User: What surface of this Atribacterota phosphoribosyltransferase does the 63-residue minibinder cover?

Target: MGGSQEGTLVERISWDDFAARVQVLLPLLQGWNPDCIVAVNAEGLLLGGLVNRILQKEVRTMGVREEPWEILWEGIGNLQGKRVAMVSGRFLRESTQEKIEAFLKDRGALSVLKMVILGRKGDYSCFPEKTEKTLFPWEEHATR

Starting binder: MSEIVSEMLEVIEEMIIENKVNDESIKDFGDFALLAFEAGVTGVNYDDELLEMVEKIKEKYLQ

The two are predicted to dock like this:
């Protein structure tokens, strides 16, 4: 099929922009002072690793699928009385964030701060102005 | 660097599925993320070091 599909422009966040926005996230997270981080999916866990390295916060993880909704794996355990910050890289629907929050509160979390890199949802977003079609700096074109 | 970070994310996903994420691996992911972050900010090419980290993590956890 010729070339008519090749002209679609795809917006990509530069590494410089990504780094600058993550640098704003870290002080906000430190100021909120969670007892632990709940990292969602692989991108959240990479960010959670960074937070662990810089802020020395405990990290627990879960993997979810949005459609159909499923917790694929979790290493959350007991969160009784804990203040937790949920971190996610990729856009998560508001309904998915609410389901994760409910799960964490069922495990005893006192409060849940929702931090995302991309999208308008959550308590804080690094790129609230970007859409789900935006590529992160490390994403190659459309191989996934 | 983009392809290397993408490969690291695939490794993390596999470790999640295989229930191999633990406190030690989180620190290893943090070391990778910190160097990748520095590379992005400074423009210094750390591709060889980043790739070595990916291979070490694969060997350590996915053998």
């Amino acid at each position: 099929m010729g070339g008519s599909q090749e002209g679609t422009l795809v917006e990509r966040i530069s590494w410089d922009d990504f780094a600058a926005r993550v640098q704003v996230l870290l002080p906000l997270l430190q100021g909120w002072n969670p007892d632990c981080i709940v990292a969602v999916n692989a991108e959240g866990l990479l960010l959670g690793g960074l937070v662990n390295r810089i802020l020395q916060k405990e990290v627990r993880t879960m993997g979810v699928r949005e459609e159909p909704w499923e917790i694929l794996w979790e290493g959350i355990g007991n969160l009784q009385g804990k203040r937790v910050a949920m971190v996610s890289g990729r856009f998560l629907r508001e309904s998915t964030q609410e389901k994760i929050e409910a799960f964490l509160k069922d495990r005893g979390a006192l409060s849940v701060l929702k931090m995302v890199i991309l999208g308008r949802k959550g308590d804080y977003s690094c790129f609230p102005e970007k859409t789900e079609k935006t590529l992160f700096p490390w994403e190659e074109h459309a191989t996934r | 660097m983009s392809e290397i970070v993408s490969e690291m994310l695939e490794v993390i996903e596999e470790m999640i599925i295989e229930n191999k994420v633990n406190d030690e691996s989180i620190k290893d992911f943090g070391d990778f993320a910190l160097l990748a972050f520095e590379a992005g900010v400074t423009g210094v090419n750390y591709d060889d070091e980043l790739l070595e980290m990916v291979e070490k993590i694969k060997e350590k956890y996915l053998q």

Reply: Two binder helices cover a largely nonpolar patch, including the target's Trp15, Ala42, Leu45, Leu46, Leu50 and Trp138, with charged Glu43 and Arg53 alongside. All structures and outcomes here are computed, not measured.

User: Are glutamate 3 to lysine, leucine 9 to isoleucine and alanine 33 to arginine tolerated in the binder?

Reply: No, predicted affinity falls. In the first helix, Leu9 sits against the target's Ala42, Glu43, Leu46 and Trp138; isoleucine, branching nearer the backbone, keeps only Glu43 and Leu46. The binder's Arg33 adds contact with Trp138, while position 3 still only grazes the target's Glu140.

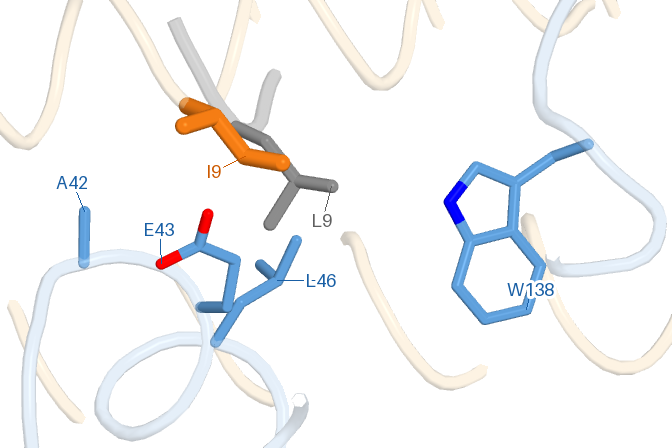
Leucine 9 to isoleucine by the target's Ala42, Glu43, Leu46 and Trp138, with the old side chain gray, the new orange and the target blue. The close-ups each come from a single predicted structure, whose polar contacts are dashed; some don't hold up in repeat predictions, and the text doesn't count them.

User: Are leucine 9 to tryptophan, isoleucine 16 to methionine and leucine 34 to arginine bad news?

Reply: Yes, predicted binding is far worse. No reliable bound structure emerges, so contacts cannot explain it. All three original residues make nonpolar contacts, which extra bulk or charge could disrupt.

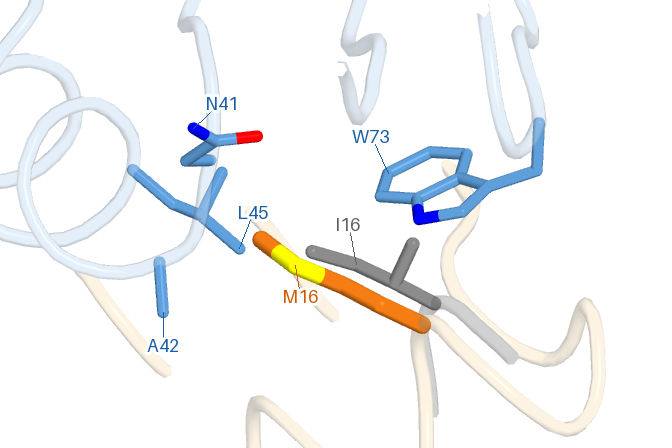
Isoleucine 16 to methionine near the target's Ala42, Leu45 and Trp73.

User: Do serine 2 to histidine and leucine 9 to lysine gain affinity?

Reply: No, they reduce predicted affinity. The binder's His2 lacks serine's hydrogen bond to the target's Pro137 backbone. Lys9 forms a salt bridge with the target's Glu43 but leaves Ala42, Leu46 and Trp138, probably a poor exchange.

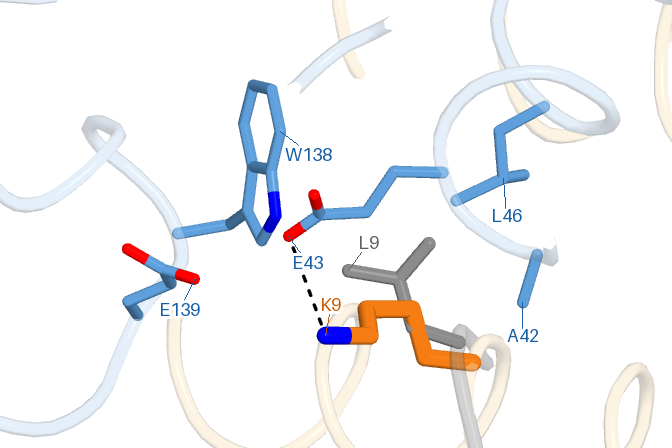
Leucine 9 to lysine near the target's Glu43, Leu46 and Trp138.

User: Rate valine 5 to alanine, leucine 9 to phenylalanine and isoleucine 12 to leucine: helps, hurts or neutral?

Reply: The trial hurts predicted binding badly. These residues line one face of the first helix, with Val5 against the target's Trp15 and Trp138. Reshaping all three may spoil the fit, but the model finds no dependable placement to inspect.

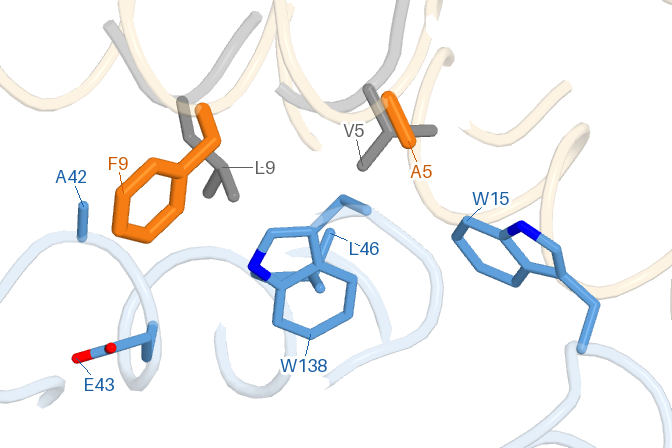
Leucine 9 to phenylalanine and valine 5 to alanine near the target's Trp15, Leu46 and Trp138.

User: With leucine 9 to lysine, glutamate 13 to tryptophan and glycine 30 to threonine, would binding get stronger?

Reply: No, it is predicted to weaken. The binder's Trp13 reaches the target's Asn41, Ala42, Gly63 and Leu72, and its Thr30 meets Gly49. Lys9 pairs with the target's Glu43 and Glu139, but again gives up leucine's nonpolar contacts.

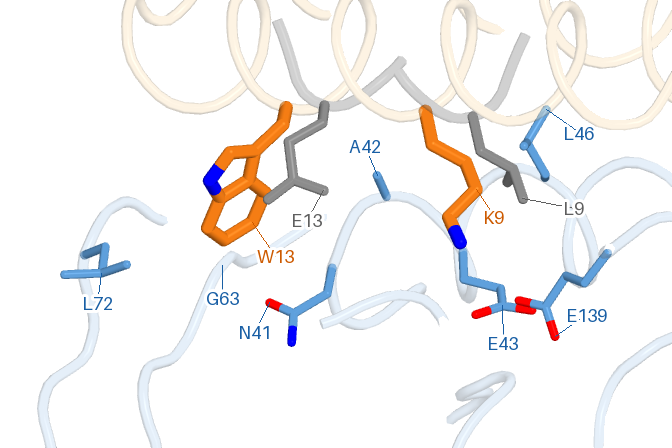
Leucine 9 to lysine and glutamate 13 to tryptophan near the target's Ala42, Glu43, Leu72 and Glu139.

User: Are leucine 9 to tyrosine, glutamate 13 to aspartate and phenylalanine 37 to methionine tolerated?

Reply: No, modelled affinity is lost. Tyr9 keeps leucine's partners and hydrogen-bonds to the target's Trp138, while Asp13 stays marginal. In the second helix, Met37 trades the target's Val22 and Gln23 for Phe18 and Leu50. The binder's Ser2, Val5 and Val41 each lose an interaction, suggesting a disturbed fit.

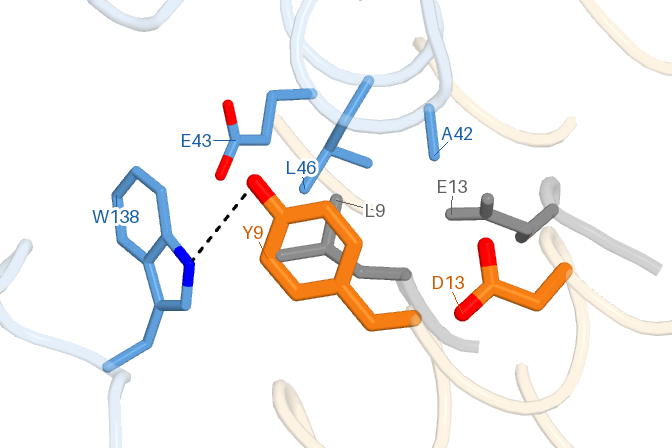
Leucine 9 to tyrosine and glutamate 13 to aspartate near the target's Ala42, Glu43 and Trp138.

User: Are isoleucine 17 to leucine, leucine 34 to tyrosine and valine 41 to leucine bad news?

Reply: No, predicted binding improves greatly, and this becomes the parent sequence. In the second helix, Tyr34 keeps the target's Leu50, Arg53 and Ile54, perhaps covering them better with its flat ring. The longer Leu41 adds the target's Gln23 to Ala19. Leu17 has no lasting contact, and the credit cannot be divided.

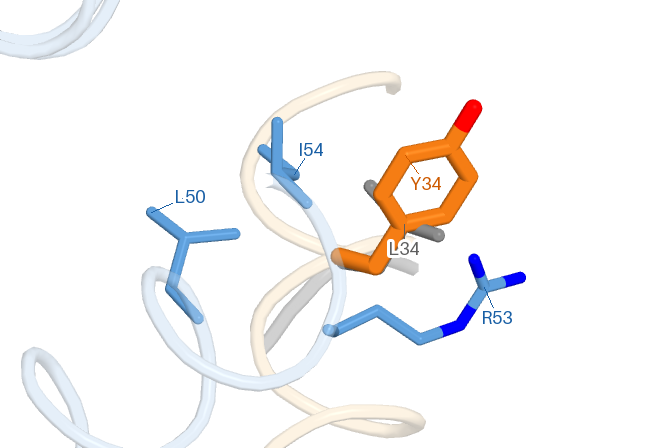
Leucine 34 to tyrosine beside the target's Leu50, Arg53 and Ile54.

User: Do isoleucine 12 to valine and aspartate 31 to glutamate gain affinity?

Reply: No, predicted affinity is about unchanged, so the parent sequence stays. The shorter Val12 keeps the target's Ala42 and Leu45 but loses Leu46. In the second helix, Glu31 preserves the salt bridge to the target's Arg53 and also rests against it.

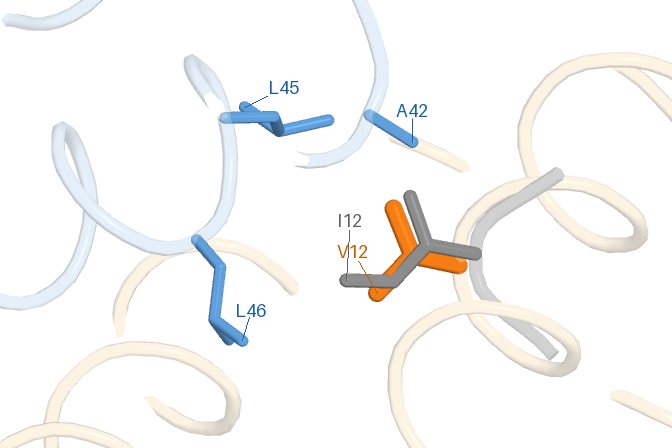
Isoleucine 12 to valine beside the target's Ala42, Leu45 and Leu46.

User: How do methionine 15 to isoleucine, phenylalanine 37 to leucine and glycine 40 to alanine rate?

Reply: They help predicted binding and join the parent sequence. The binder's Ala40 settles against the target's Trp15, which glycine only brushes, and alanine generally steadies helices. Leu37 keeps the target's Ala19, Val22 and Leu50 but drops Gln23, Leu26 and Ile54, so broader contact isn't always better. The binder's position 15 has no steady contact either way.

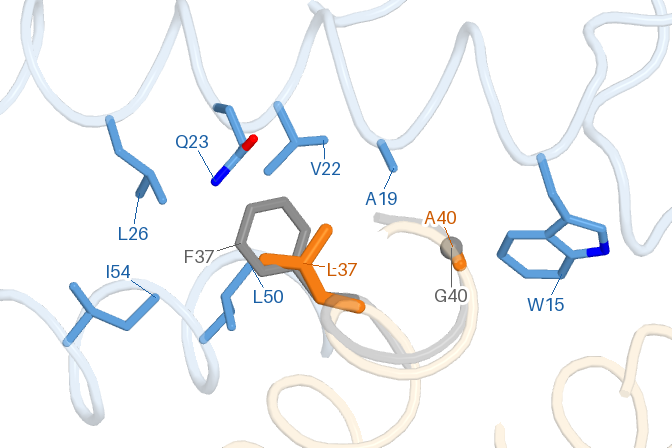
Phenylalanine 37 to leucine and glycine 40 to alanine near the target's Trp15, Ala19, Val22 and Leu50.

User: Would isoleucine 12 to tyrosine and alanine 40 to phenylalanine strengthen binding?

Reply: No, it is expected to weaken sharply. Tyr12 loses the target's Ala42 and Leu45, keeping only Leu46, and Phe40 finds no partner beyond the target's Trp15. Other contacts disappear too, so one or both rings may be too large.

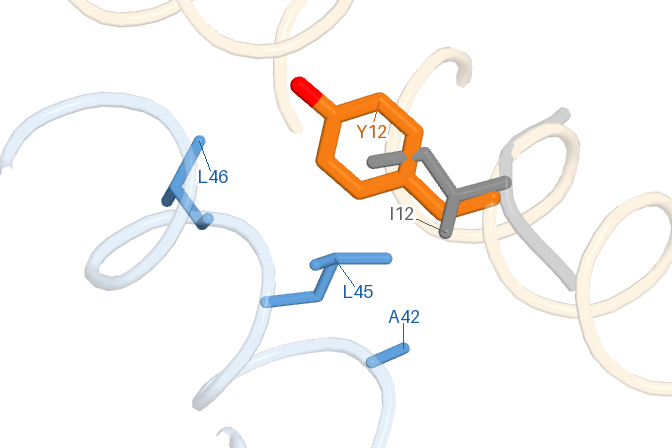
Isoleucine 12 to tyrosine beside the target's Ala42, Leu45 and Leu46.

User: Are methionine 1 to tryptophan and tyrosine 34 to tryptophan tolerated?

Reply: No, much predicted affinity is lost. The binder's N-terminal residue still touches the target's Trp15, and Trp34 retains all of tyrosine's partners. The binder's Leu9 slips off the target's Ala42, but the contacts hardly explain so large a drop.

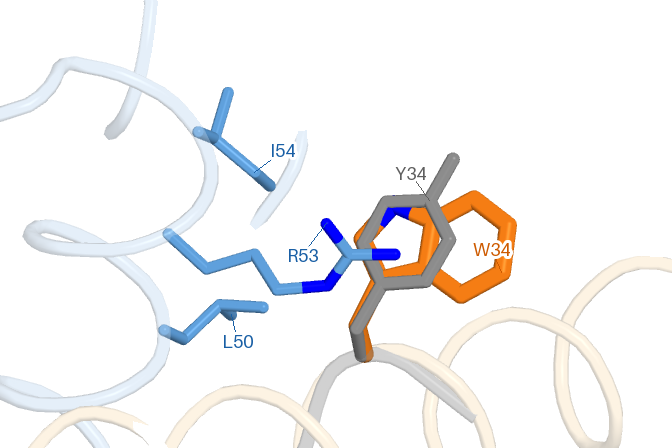
Tyrosine 34 to tryptophan beside the target's Leu50, Arg53 and Ile54.

User: Are serine 6 to tyrosine, valine 21 to aspartate and isoleucine 26 to arginine bad news?

Reply: Yes, very bad for predicted binding. Tyr6 gains contact with the target's Trp138, but Asp21, in the loop between the helices, nearly lets go of the target's Leu45, a poor partner for a charge. Arg26, in the second helix, hydrogen-bonds to the target's Val59 backbone while losing Asn52.

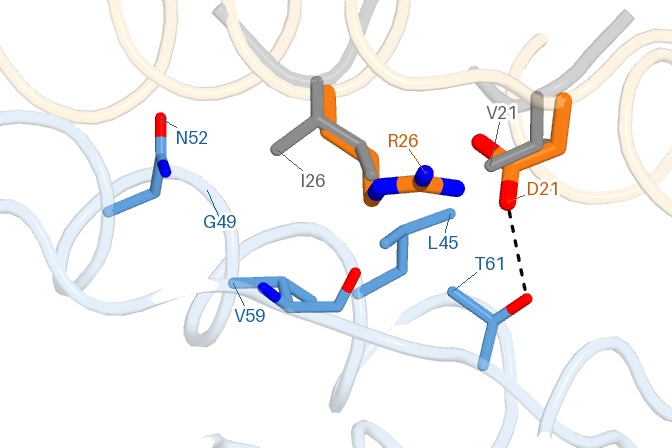
Isoleucine 26 to arginine and valine 21 to aspartate near the target's Leu45, Asn52 and Val59.

User: On the current parent sequence, do isoleucine 12 to valine and aspartate 31 to glutamate gain affinity?

Reply: No, computed affinity again barely moves, and neither is kept. Val12 loses the target's Leu46, while Glu31 maintains the bridge to Arg53. Both conserve the original chemistry, which may explain the tolerance.

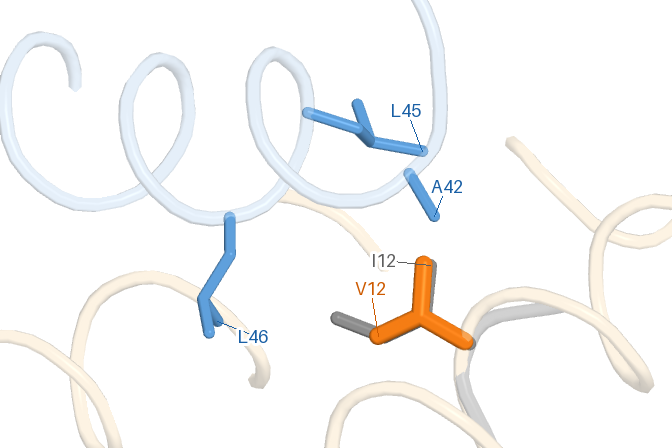
Isoleucine 12 to valine near the target's Ala42, Leu45 and Leu46.

User: How do isoleucine 16 to alanine and glutamine 63 to asparagine rate?

Reply: They help predicted binding, and both enter the parent sequence. In the first helix, Ala16 gives up the target's Ala42 and Leu45 but keeps Trp73, which the binder's Glu13 and Leu17 now also touch. The small side chain may let that ring nestle against the helix. The binder's C-terminal Asn63 makes no stable contact, though it could contribute indirectly.

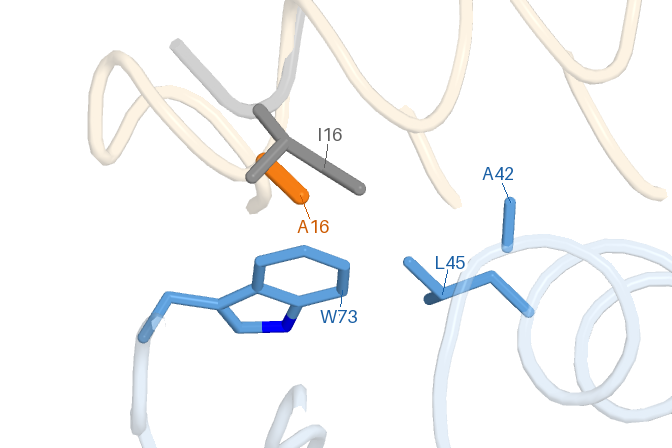
Isoleucine 16 to alanine near the target's Ala42, Leu45 and Trp73.

User: Would alanine 16 to lysine and leucine 41 to phenylalanine strengthen binding?

Reply: No, modelled binding is much weaker. Lys16 meets the target's Asn41 and Leu45 instead of Trp73, and the binder's Glu13 and Leu17 lose that ring too. Phe41 keeps the target's Gln23 but leaves Ala19.

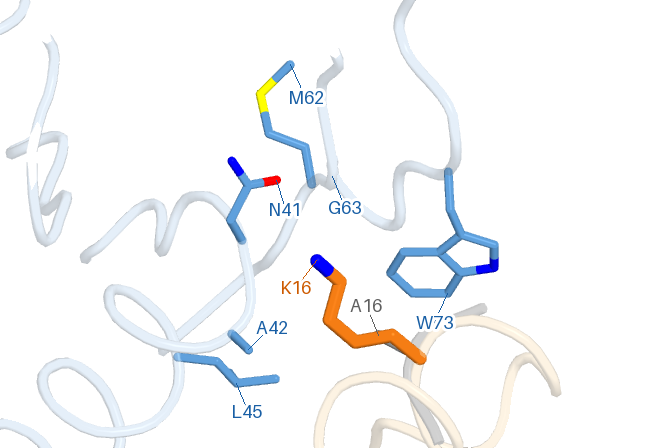
Alanine 16 to lysine near the target's Asn41, Leu45 and Trp73.

User: Are alanine 16 to tyrosine, isoleucine 26 to lysine and leucine 41 to valine tolerated?

Reply: No, predicted affinity drops steeply. Tyr16 lies against the target's Asn41, Ala42 and Gly63, and the same three Trp73 contacts vanish, again suggesting that position 16 needs to be small. Lys26, like arginine, bonds to the target's Val59 backbone but loses Asn52. Val41 touches only the target's Gln23.

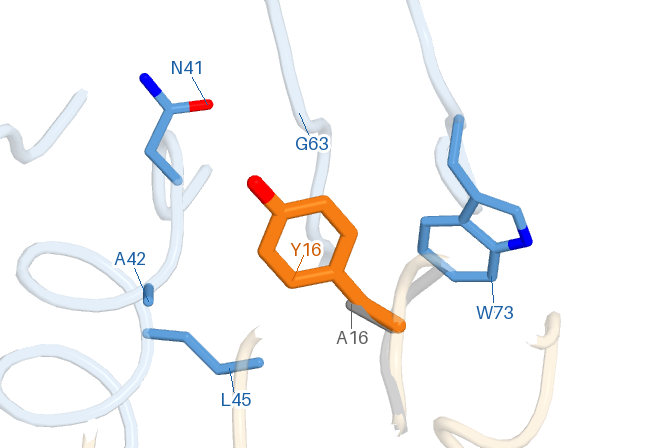
Alanine 16 to tyrosine near the target's Asn41, Ala42, Gly63 and Trp73.

User: Which design comes out best?

Reply: The parent sequence carrying Ile15, Ala16, Leu17, Tyr34, Leu37, Ala40, Leu41 and Asn63. Its interface is confidently modelled, and its predicted binding far exceeds the starting binder's.

Best design: MSEIVSEMLEVIEEIALENKVNDESIKDFGDFAYLALEAALTGVNYDDELLEMVEKIKEKYLN

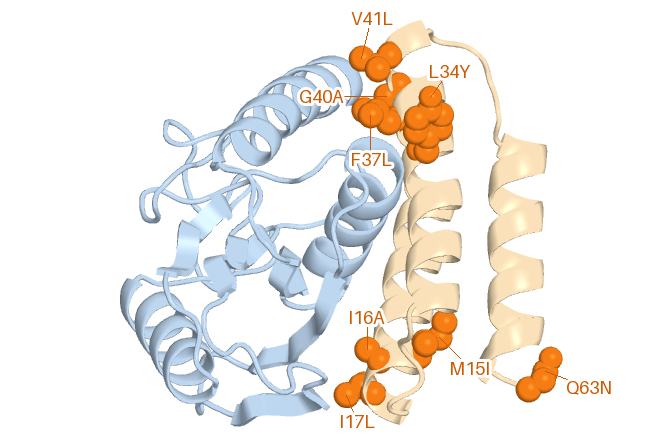
The whole final complex, with the target pale blue, the binder pale orange and side chains that differ from the start as orange spheres.

User: What does this target want from a binder?

Reply: The predictions favor closely fitted nonpolar side chains, though mutations always come in groups, so individual preferences are inferred. In the first helix, they favor Val5 against the target's Trp15 and Trp138, Leu9 across Ala42, Glu43, Leu46 and Trp138, isoleucine or valine at 12 by Leu45, and a small Ala16 leaving room for Trp73.

Further along, they favor uncharged Val21 and Ile26 against the target's Leu45 and Val59, an acid at 31 for Arg53, Tyr34 over Leu50 and Ile54, Ala40 at Trp15, and leucines at 37 and 41 around Ala19.

They disfavor replacing the binder's Leu9, bulk at 12, 16 or 40, and charges at nonpolar contacts, even when those bring a new salt bridge or hydrogen bond.